Mutating a minibinder against a CBS domain-containing protein

The target is a CBS domain-containing protein from Chromatiaceae, possibly a single domain of it.

Target sequence: MDVGAVPDILNLTQRSHPMQTVAQVLQHKGNEVWTIDPDASVLDAIGEMARKDSGALVVVEGPRVLGMISERQYARGVALMGRSSRDTRVRDIMRADGPSVTPGTDVITCMQLITEHRTRHLPVMSDKELVGLVSIGDLVAAIIVDQQHTIEQLQSFIAIATG

Starting binder sequence: SEQERIRAVAEGNREQARRLLERLEDDDPKNDEAYAAAMISVMRRGYRRAMEEFRRKAAHAKSPEEIARLYLEAQLEISQGILDALDRVFD

Predicted starting complex, target first:
Amino acid sequence: MDVGAVPDILNLTQRSHPMQTVAQVLQHKGNEVWTIDPDASVLDAIGEMARKDSGALVVVEGPRVLGMISERQYARGVALMGRSSRDTRVRDIMRADGPSVTPGTDVITCMQLITEHRTRHLPVMSDKELVGLVSIGDLVAAIIVDQQHTIEQLQSFIAIATG
Amino acid sequence: SEQERIRAVAEGNREQARRLLERLEDDDPKNDEAYAAAMISVMRRGYRRAMEEFRRKAAHAKSPEEIARLYLEAQLEISQGILDALDRVFD
């Protein structure tokens, strides 16, 4: 039996909750992030969301992140206002004051930001560079996958140790 | 036996997780704020409760295998709470 496994389990018992980071979420989800120019039409933005099967796009101008646009911004800024999605620019309805996170941010903090700021997505920034995008669904999926890996590792250990 | 019971619970948990992961790819959960708050509560409270129970039982464990089994039971309890909360969001 590998006695190294027992100390590892005991060390884990000192945590108040599971420790996962955005970096680990991106390992599961992937690092792809979809962007759009602030001067594109909202119609173009909606089309891009549909093509990429994504609920949000990060608004960028060159290397600079300006904000985010999602189906929520469309509903509130275009549909309910009686505007034309063809004639409305992304910059006119985008959310410019939303929160972002880093690869080192833990998942619980991410969920708190989603709740506090009433957003469904969080851009991931590293050294002023956009490196990913995470949704609440991405966060929950990563938690489930991590738990399944832990359970599988424990089952394997027990089977080897008893078998 | 106890090993057979634990294996059956883990198998059911794995199948529930697989199904819900597929739903997360296909569906957009509604009421994001309530959903996030519920998940935070389940994760924090459930984790603390399960780990306290684990520590209490592990203090009397006689082997590394028994400690690992107790820890597995705790992890299954935590996972089940998360999966059940997610099921309620979709339904």

Nothing here was measured: all structures and binding effects are computational predictions.

1. The predicted binding call for N31V with Y47R is a gain. In the binder's second helix, Asn31 has no lasting target contact, whereas Val31 rests against target Ile136. Binder Tyr47 lies along target Arg15 to Pro18, but Arg47 finds no steady partner, and the binder's salt bridges to target Arg118 and Arg120 lapse. New nonpolar contact may outweigh these losses, though neither mutation is tested alone. Both enter the working design.

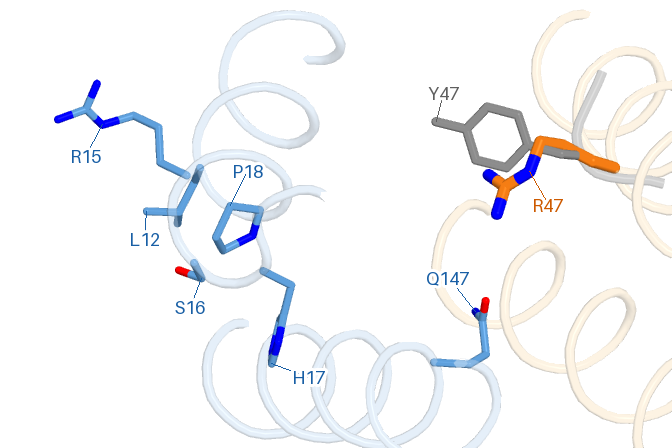
Y47R near target Arg15 to Pro18, with the old side chain gray, the new one orange and target residues blue. The close-ups each come from a single predicted structure, whose polar contacts are dashed; a bond that most other predictions lack is treated as absent in the text.

2. With A61M and E65R, the modelled association seems to deteriorate sharply. Binder loop position 61 only grazes the target, before and after. In the third helix, binder Glu65 lies against target Ala161 and Thr162, while Arg65 makes no lasting contact and the binder docks differently. Charge reversal near the target's C-terminus may contribute. Neither mutation is kept.

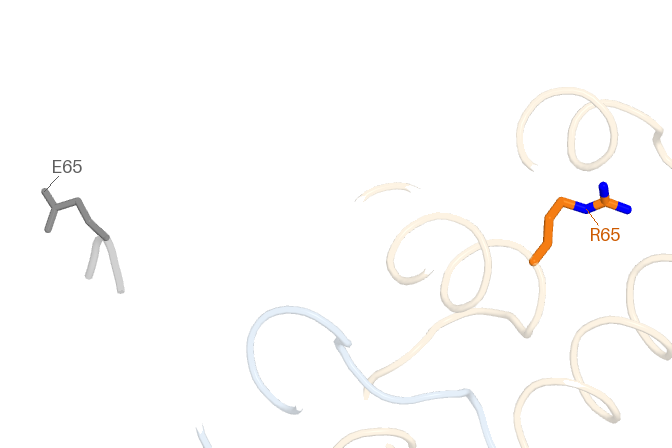
E65R, with the old binder laid onto the new pose and no target residue near enough to draw.

3. Following E65K and Q75E, the complex is predicted to be less stable. Binder Lys65 trades target Ala161 and Thr162 for a hydrogen bond to the Gly163 backbone. Binder Gln75, in the third helix, hydrogen-bonds to target Gln147 and touches Thr150 and Leu154; Glu75 retains only Leu154. Replacing an amide with a carboxylate removes a hydrogen-bond donor, a plausible cost. The working design stands.

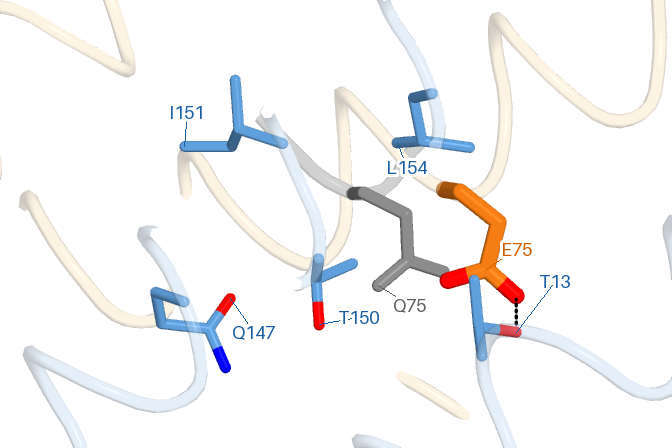
Q75E among target Gln147, Thr150, Ile151 and Leu154.

4. If the binder receives A58L and Y71G, it is expected to bind far less strongly. Binder Ala58 hardly reaches target Val3, but Tyr71, in the third helix, covers target Leu10 and Leu154. The candidate cannot be placed reliably, so its contacts are unknown. Glycine removes the ring and tends to destabilize helices, making it the likelier culprit. Both mutations are dropped.

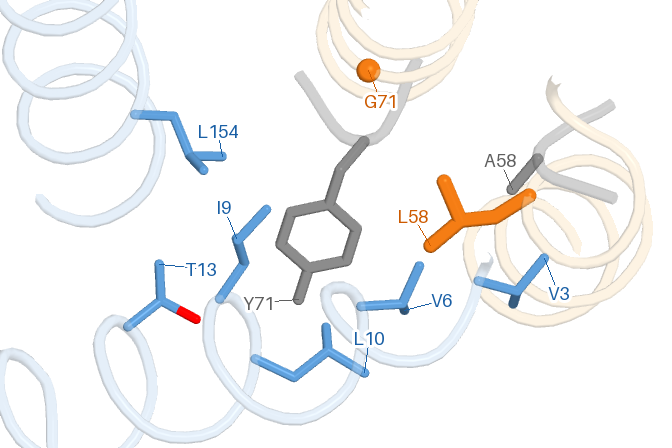
Y71G and A58L laid onto the earlier pose, near target Val3, Leu10 and Leu154.

5. If A36M and R69K are introduced, predicted binding stays about the same. Binder Met36, in the second helix, keeps alanine's contacts with target Met111 and Ile136 and adds Ile114. Binder Lys69 settles against target Ile158, which arginine only brushes. However, binder Val31, Glu33 and Tyr35 lose contacts, perhaps offsetting the additions. The working design is unchanged.

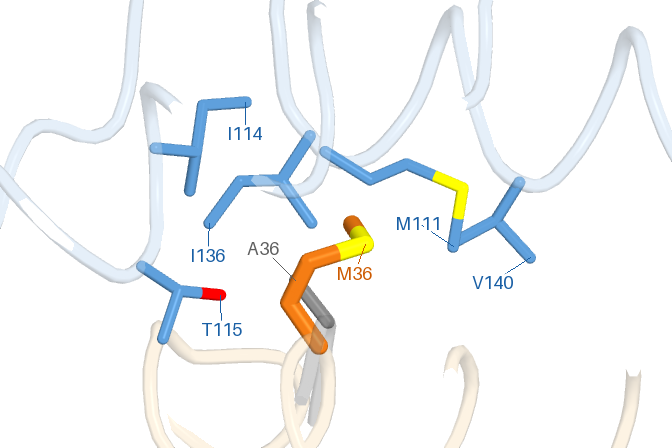
A36M beside target Met111, Ile114 and Ile136.

6. The computed binding call for L21F with I82R is a large loss. Binder Leu21, in the first helix, sits against target Ala141, Ile144 and Val145, while binder Ile82, in the third, lies just at the edge of target Ile143 and Ile144. No dependable arrangement emerges for this candidate. A rigid ring may fit poorly, and a charge may be unwelcome beside the isoleucines. Neither is retained.

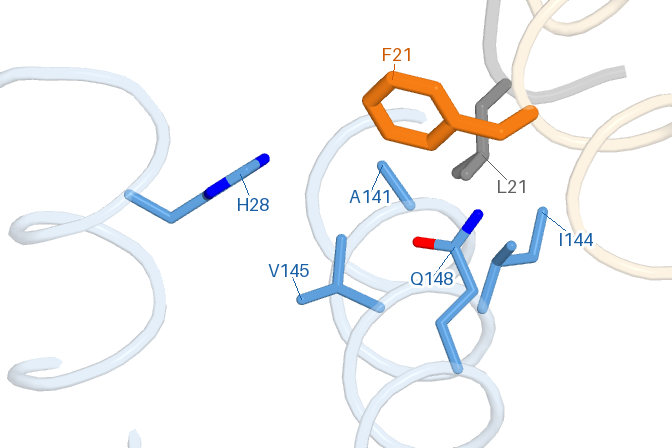
L21F by target Ala141, Ile144 and Val145.

7. With S63Y and R69L, the modelled association seems to hold. Binder loop residue Ser63 skims target Met1, and tyrosine there makes no stable contact. Binder Leu69 meets target Ile158, as lysine does in candidate 5, again without evident benefit. These positions appear peripheral, and the candidate is set aside.

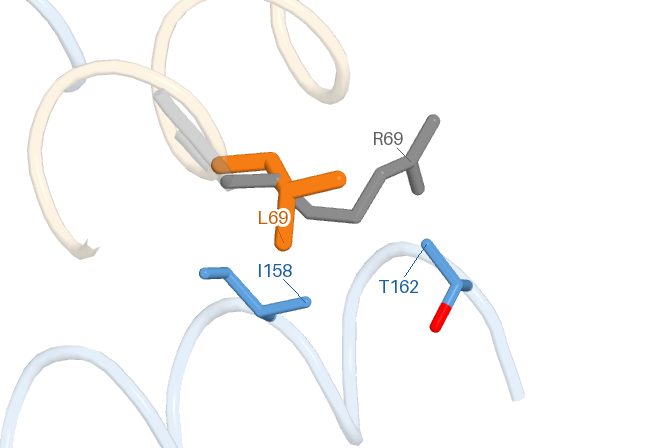
R69L near target Ile158 and Thr162.

8. Following R14V and A68L, the predicted complex is much less stable. Binder Arg14, in the first helix, only fringes target Gln148, Glu152 and Gln155. Binder Ala68, in the third, sits directly against target Phe157 and Ile158. Leucine may be too bulky where a methyl group already reaches the target, but without a trustworthy model of the complex this is conjecture. Both mutations are discarded.

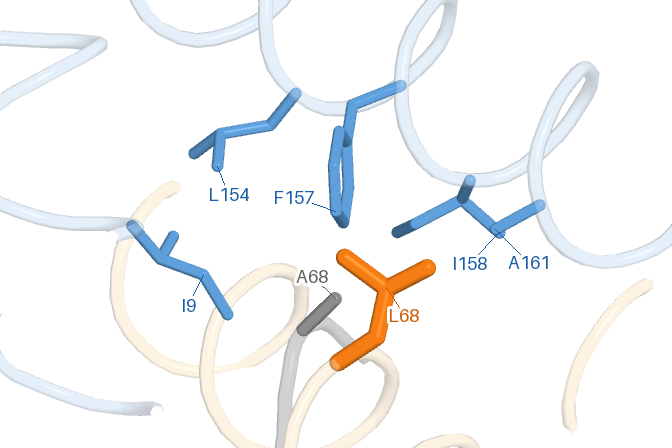
A68L laid onto the earlier pose, facing target Phe157 and Ile158.

9. If the binder receives L21F and K62L, it is predicted to bind less strongly. Binder Phe21 keeps target Ala141 and Val145 but loses Ile144, and binder loop position 62 gives up a faint contact with target Met1. Both Phe21 candidates lose ground, suggesting that the ring fits poorly. The steeper fall in candidate 6 hints at an added cost from I82R. The working design remains.

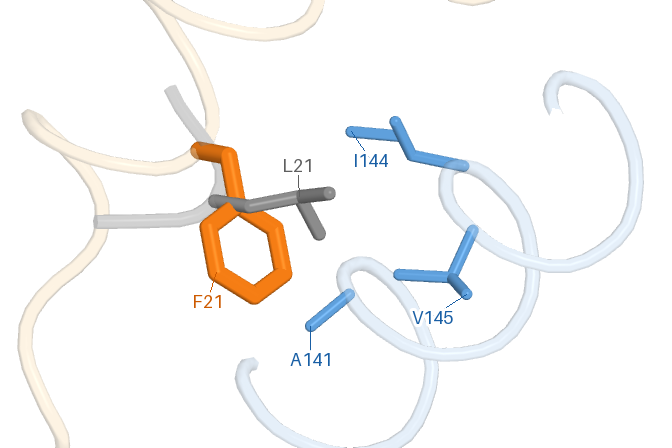
L21F with target Ala141, Ile144 and Val145.

10. If L21N and Q75R are introduced, binding is expected to weaken greatly. Binder Asn21 keeps only target Ile144. Binder Arg75 abandons target Gln147 and hydrogen-bonds to His17 instead. The binder shifts, and its Asn13 loses a hydrogen bond to target Gln148. As in candidate 3, a setback accompanies loss of the Gln147 pairing, which suggests that this pairing matters. Neither mutation carries forward.

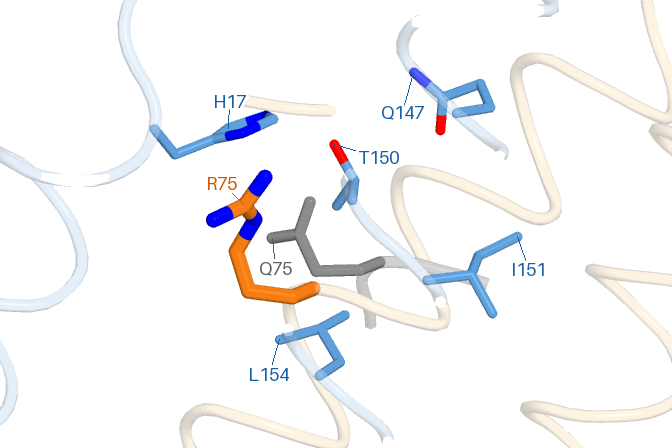
Q75R among target His17, Gln147 and Leu154.

11. The predicted binding call for A10L with L72M is no change. Binder Met72, in the third helix, preserves leucine's contacts with target Ile151, Leu154, Gln155 and Ile158, as suits a flexible nonpolar chain. Binder Leu10 reaches target Ile151, where alanine only skirts Gln155. As the binder shifts, its first helix gains a salt bridge to target Glu152 but loses hold of Gln148 and Ile144, apparently an even exchange. The candidate is not adopted.

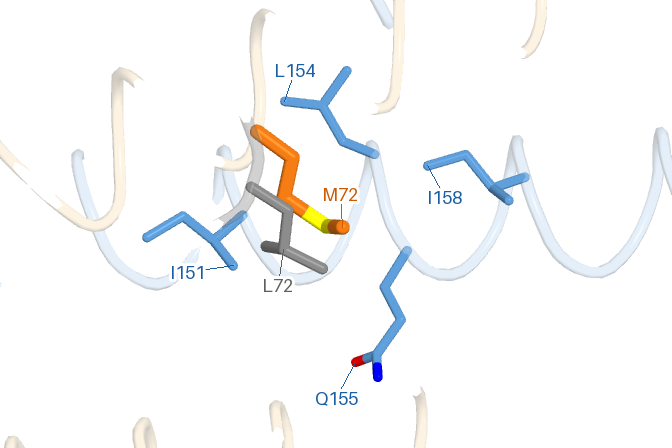
L72M against target Ile151, Leu154, Gln155 and Ile158.

12. With I67L and I82L, the computed association seems to hold. Both third-helix isoleucines of the binder have only glancing target contacts. Leu67 now meets target Leu10, and Leu82 meets target Ile144. These swaps preserve size and nonpolar character, which may explain why they are tolerated without helping. The working design stays as it is.

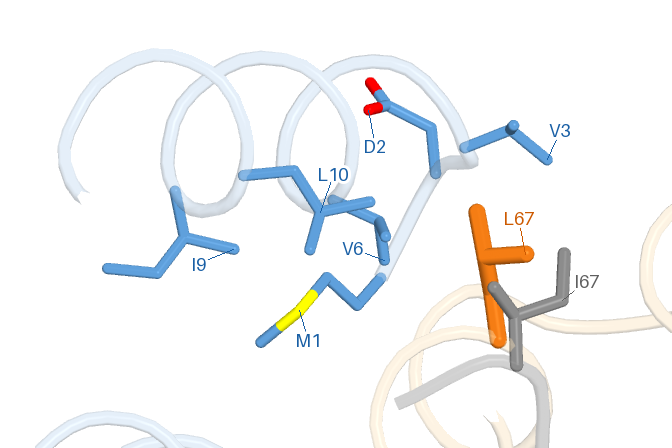
I67L near target Val6, Ile9 and Leu10.

13. Following L21M and R69E, the complex is predicted to be about equally stable. Binder Met21 reproduces leucine's contacts with target Ala141, Ile144 and Val145, and binder Glu69 touches target Ile158. Position 69 has now accepted positive, neutral and negative side chains, so its charge seems unimportant. Neither mutation is taken up.

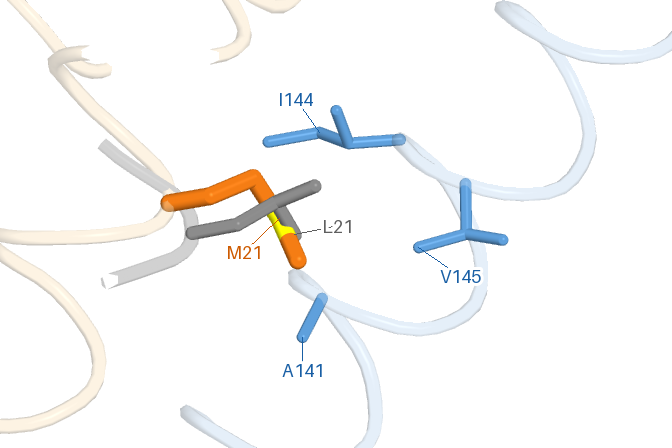
L21M alongside target Ala141, Ile144 and Val145.

14. If the binder receives A37V and Y71F, it is expected to bind about as strongly. Binder Val37, in the second helix, still touches target Thr115 but lacks alanine's backbone hydrogen bond to it. Binder Phe71 keeps target Leu154 and exchanges Leu10 for Leu12 and Thr13. Read alongside candidate 4, this suggests that the ring matters more than its hydroxyl. The working design is unaltered.

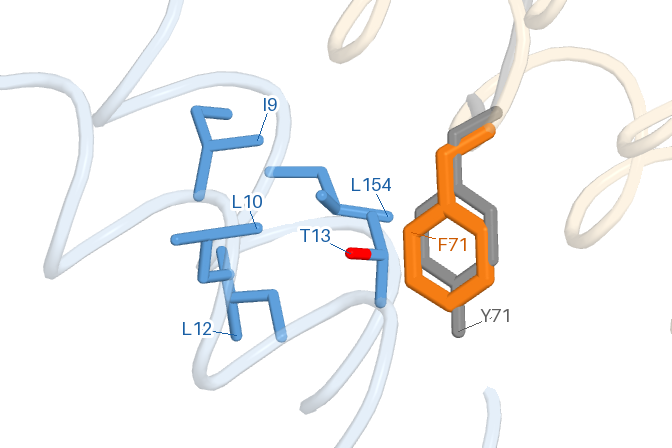
Y71F among target Leu10, Leu12, Thr13 and Leu154.

15. If Y35Q and A36N are introduced, predicted binding weakens severely. In the binder's second helix, Tyr35 covers target Val140, and Ala36 meets target Met111 and Ile136. Gln35 has no persistent partner, Asn36 hydrogen-bonds to target Thr115, and the binder takes up a different position. Polar amides probably make poor cover for this hydrophobic patch. Both are rejected.

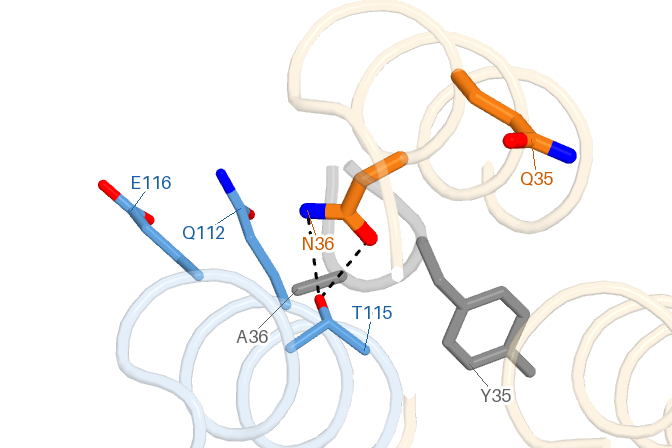
A36N and Y35Q near target Gln112, Thr115 and Glu116, with the old binder laid onto the new pose.

16. The computed binding call for A17V with L21K is a gain. In the binder's first helix, position 17 moves from target Gln148 to Ile144 on becoming valine. Binder Lys21 leaves target Ala141, Ile144 and Val145 and forms a salt bridge with target Asp53. The binder shifts, bringing its Ile6 onto target Ile151 and Gln155, while its Val31 leaves target Ile136. Valine may take over the nonpolar role as lysine supplies a charge pair, but their contributions cannot be separated. Both join the working design.

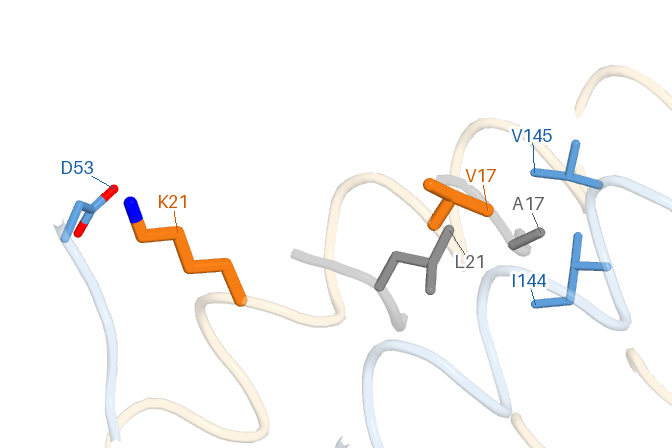
L21K and A17V near target Asp53, Ile144 and Val145, with the old binder laid onto the new pose.

17. With D27R and L72I, the modelled association seems to deteriorate drastically. Binder loop residue Asp27 hydrogen-bonds to target Ser70 and the Arg72 backbone, and forms salt bridges with target Arg72 and Arg120. Binder Leu72 lies against target Ile151, Leu154 and Ile158. The candidate has no reliable placement. Arginine would plausibly be repelled by the target's arginines, although isoleucine's branching could also disturb packing. Neither mutation is kept.

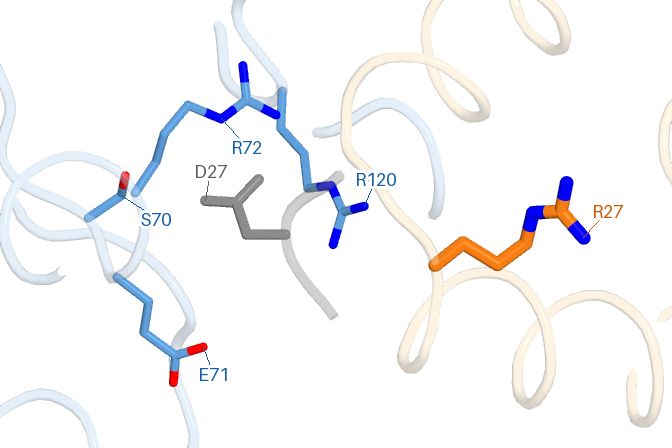
D27R laid onto the earlier pose, by target Ser70, Glu71, Arg72 and Arg120.

The best design overall is candidate 16, carrying A17V, L21K, N31V and Y47R. It is predicted to bind far better than the starting binder, with a confidently modelled interface.

Final binder sequence: SEQERIRAVAEGNREQVRRLKERLEDDDPKVDEAYAAAMISVMRRGRRRAMEEFRRKAAHAKSPEEIARLYLEAQLEISQGILDALDRVFD

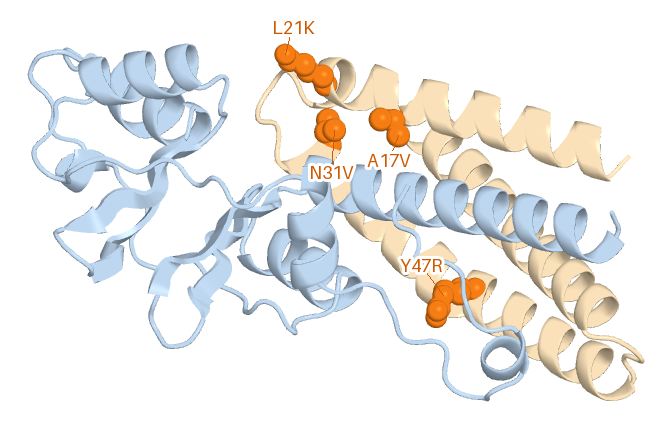
The final complex, with the target pale blue, the binder pale orange and the mutated side chains as orange spheres.

The predictions favor nonpolar cover for the target's hydrophobic helices. Binder Tyr35, Ala36, Met39, Ile40 and Met43 cover the surface around target Ile108, Met111, Ile136 and Val140, and binder Val17 meets target Ile144. Toward target Leu154, Phe157 and Ile158, the favored binder residues are a small one at 68, an aromatic at 71, and leucine or methionine at 72.

They also favor matched polar partners. Binder Gln75 pairs with target Gln147, and binder Lys21, in the company of Val17, with target Asp53. Binder Asp27, Asp32 and Glu33 complement the patch of target Arg72, Arg118 and Arg120. In the final model, binder Arg47 also hydrogen-bonds to the backbone of target His17.

Since all mutations come in pairs, the cautions are inferences. On the binder, the predictions argue against positive charge at 27, 65 or 82, either charge at 75, phenylalanine or asparagine at 21, amides at 35 and 36, bulk at 68 and glycine at 71. Extra contact at the margins, as at binder position 69, brings no predicted benefit.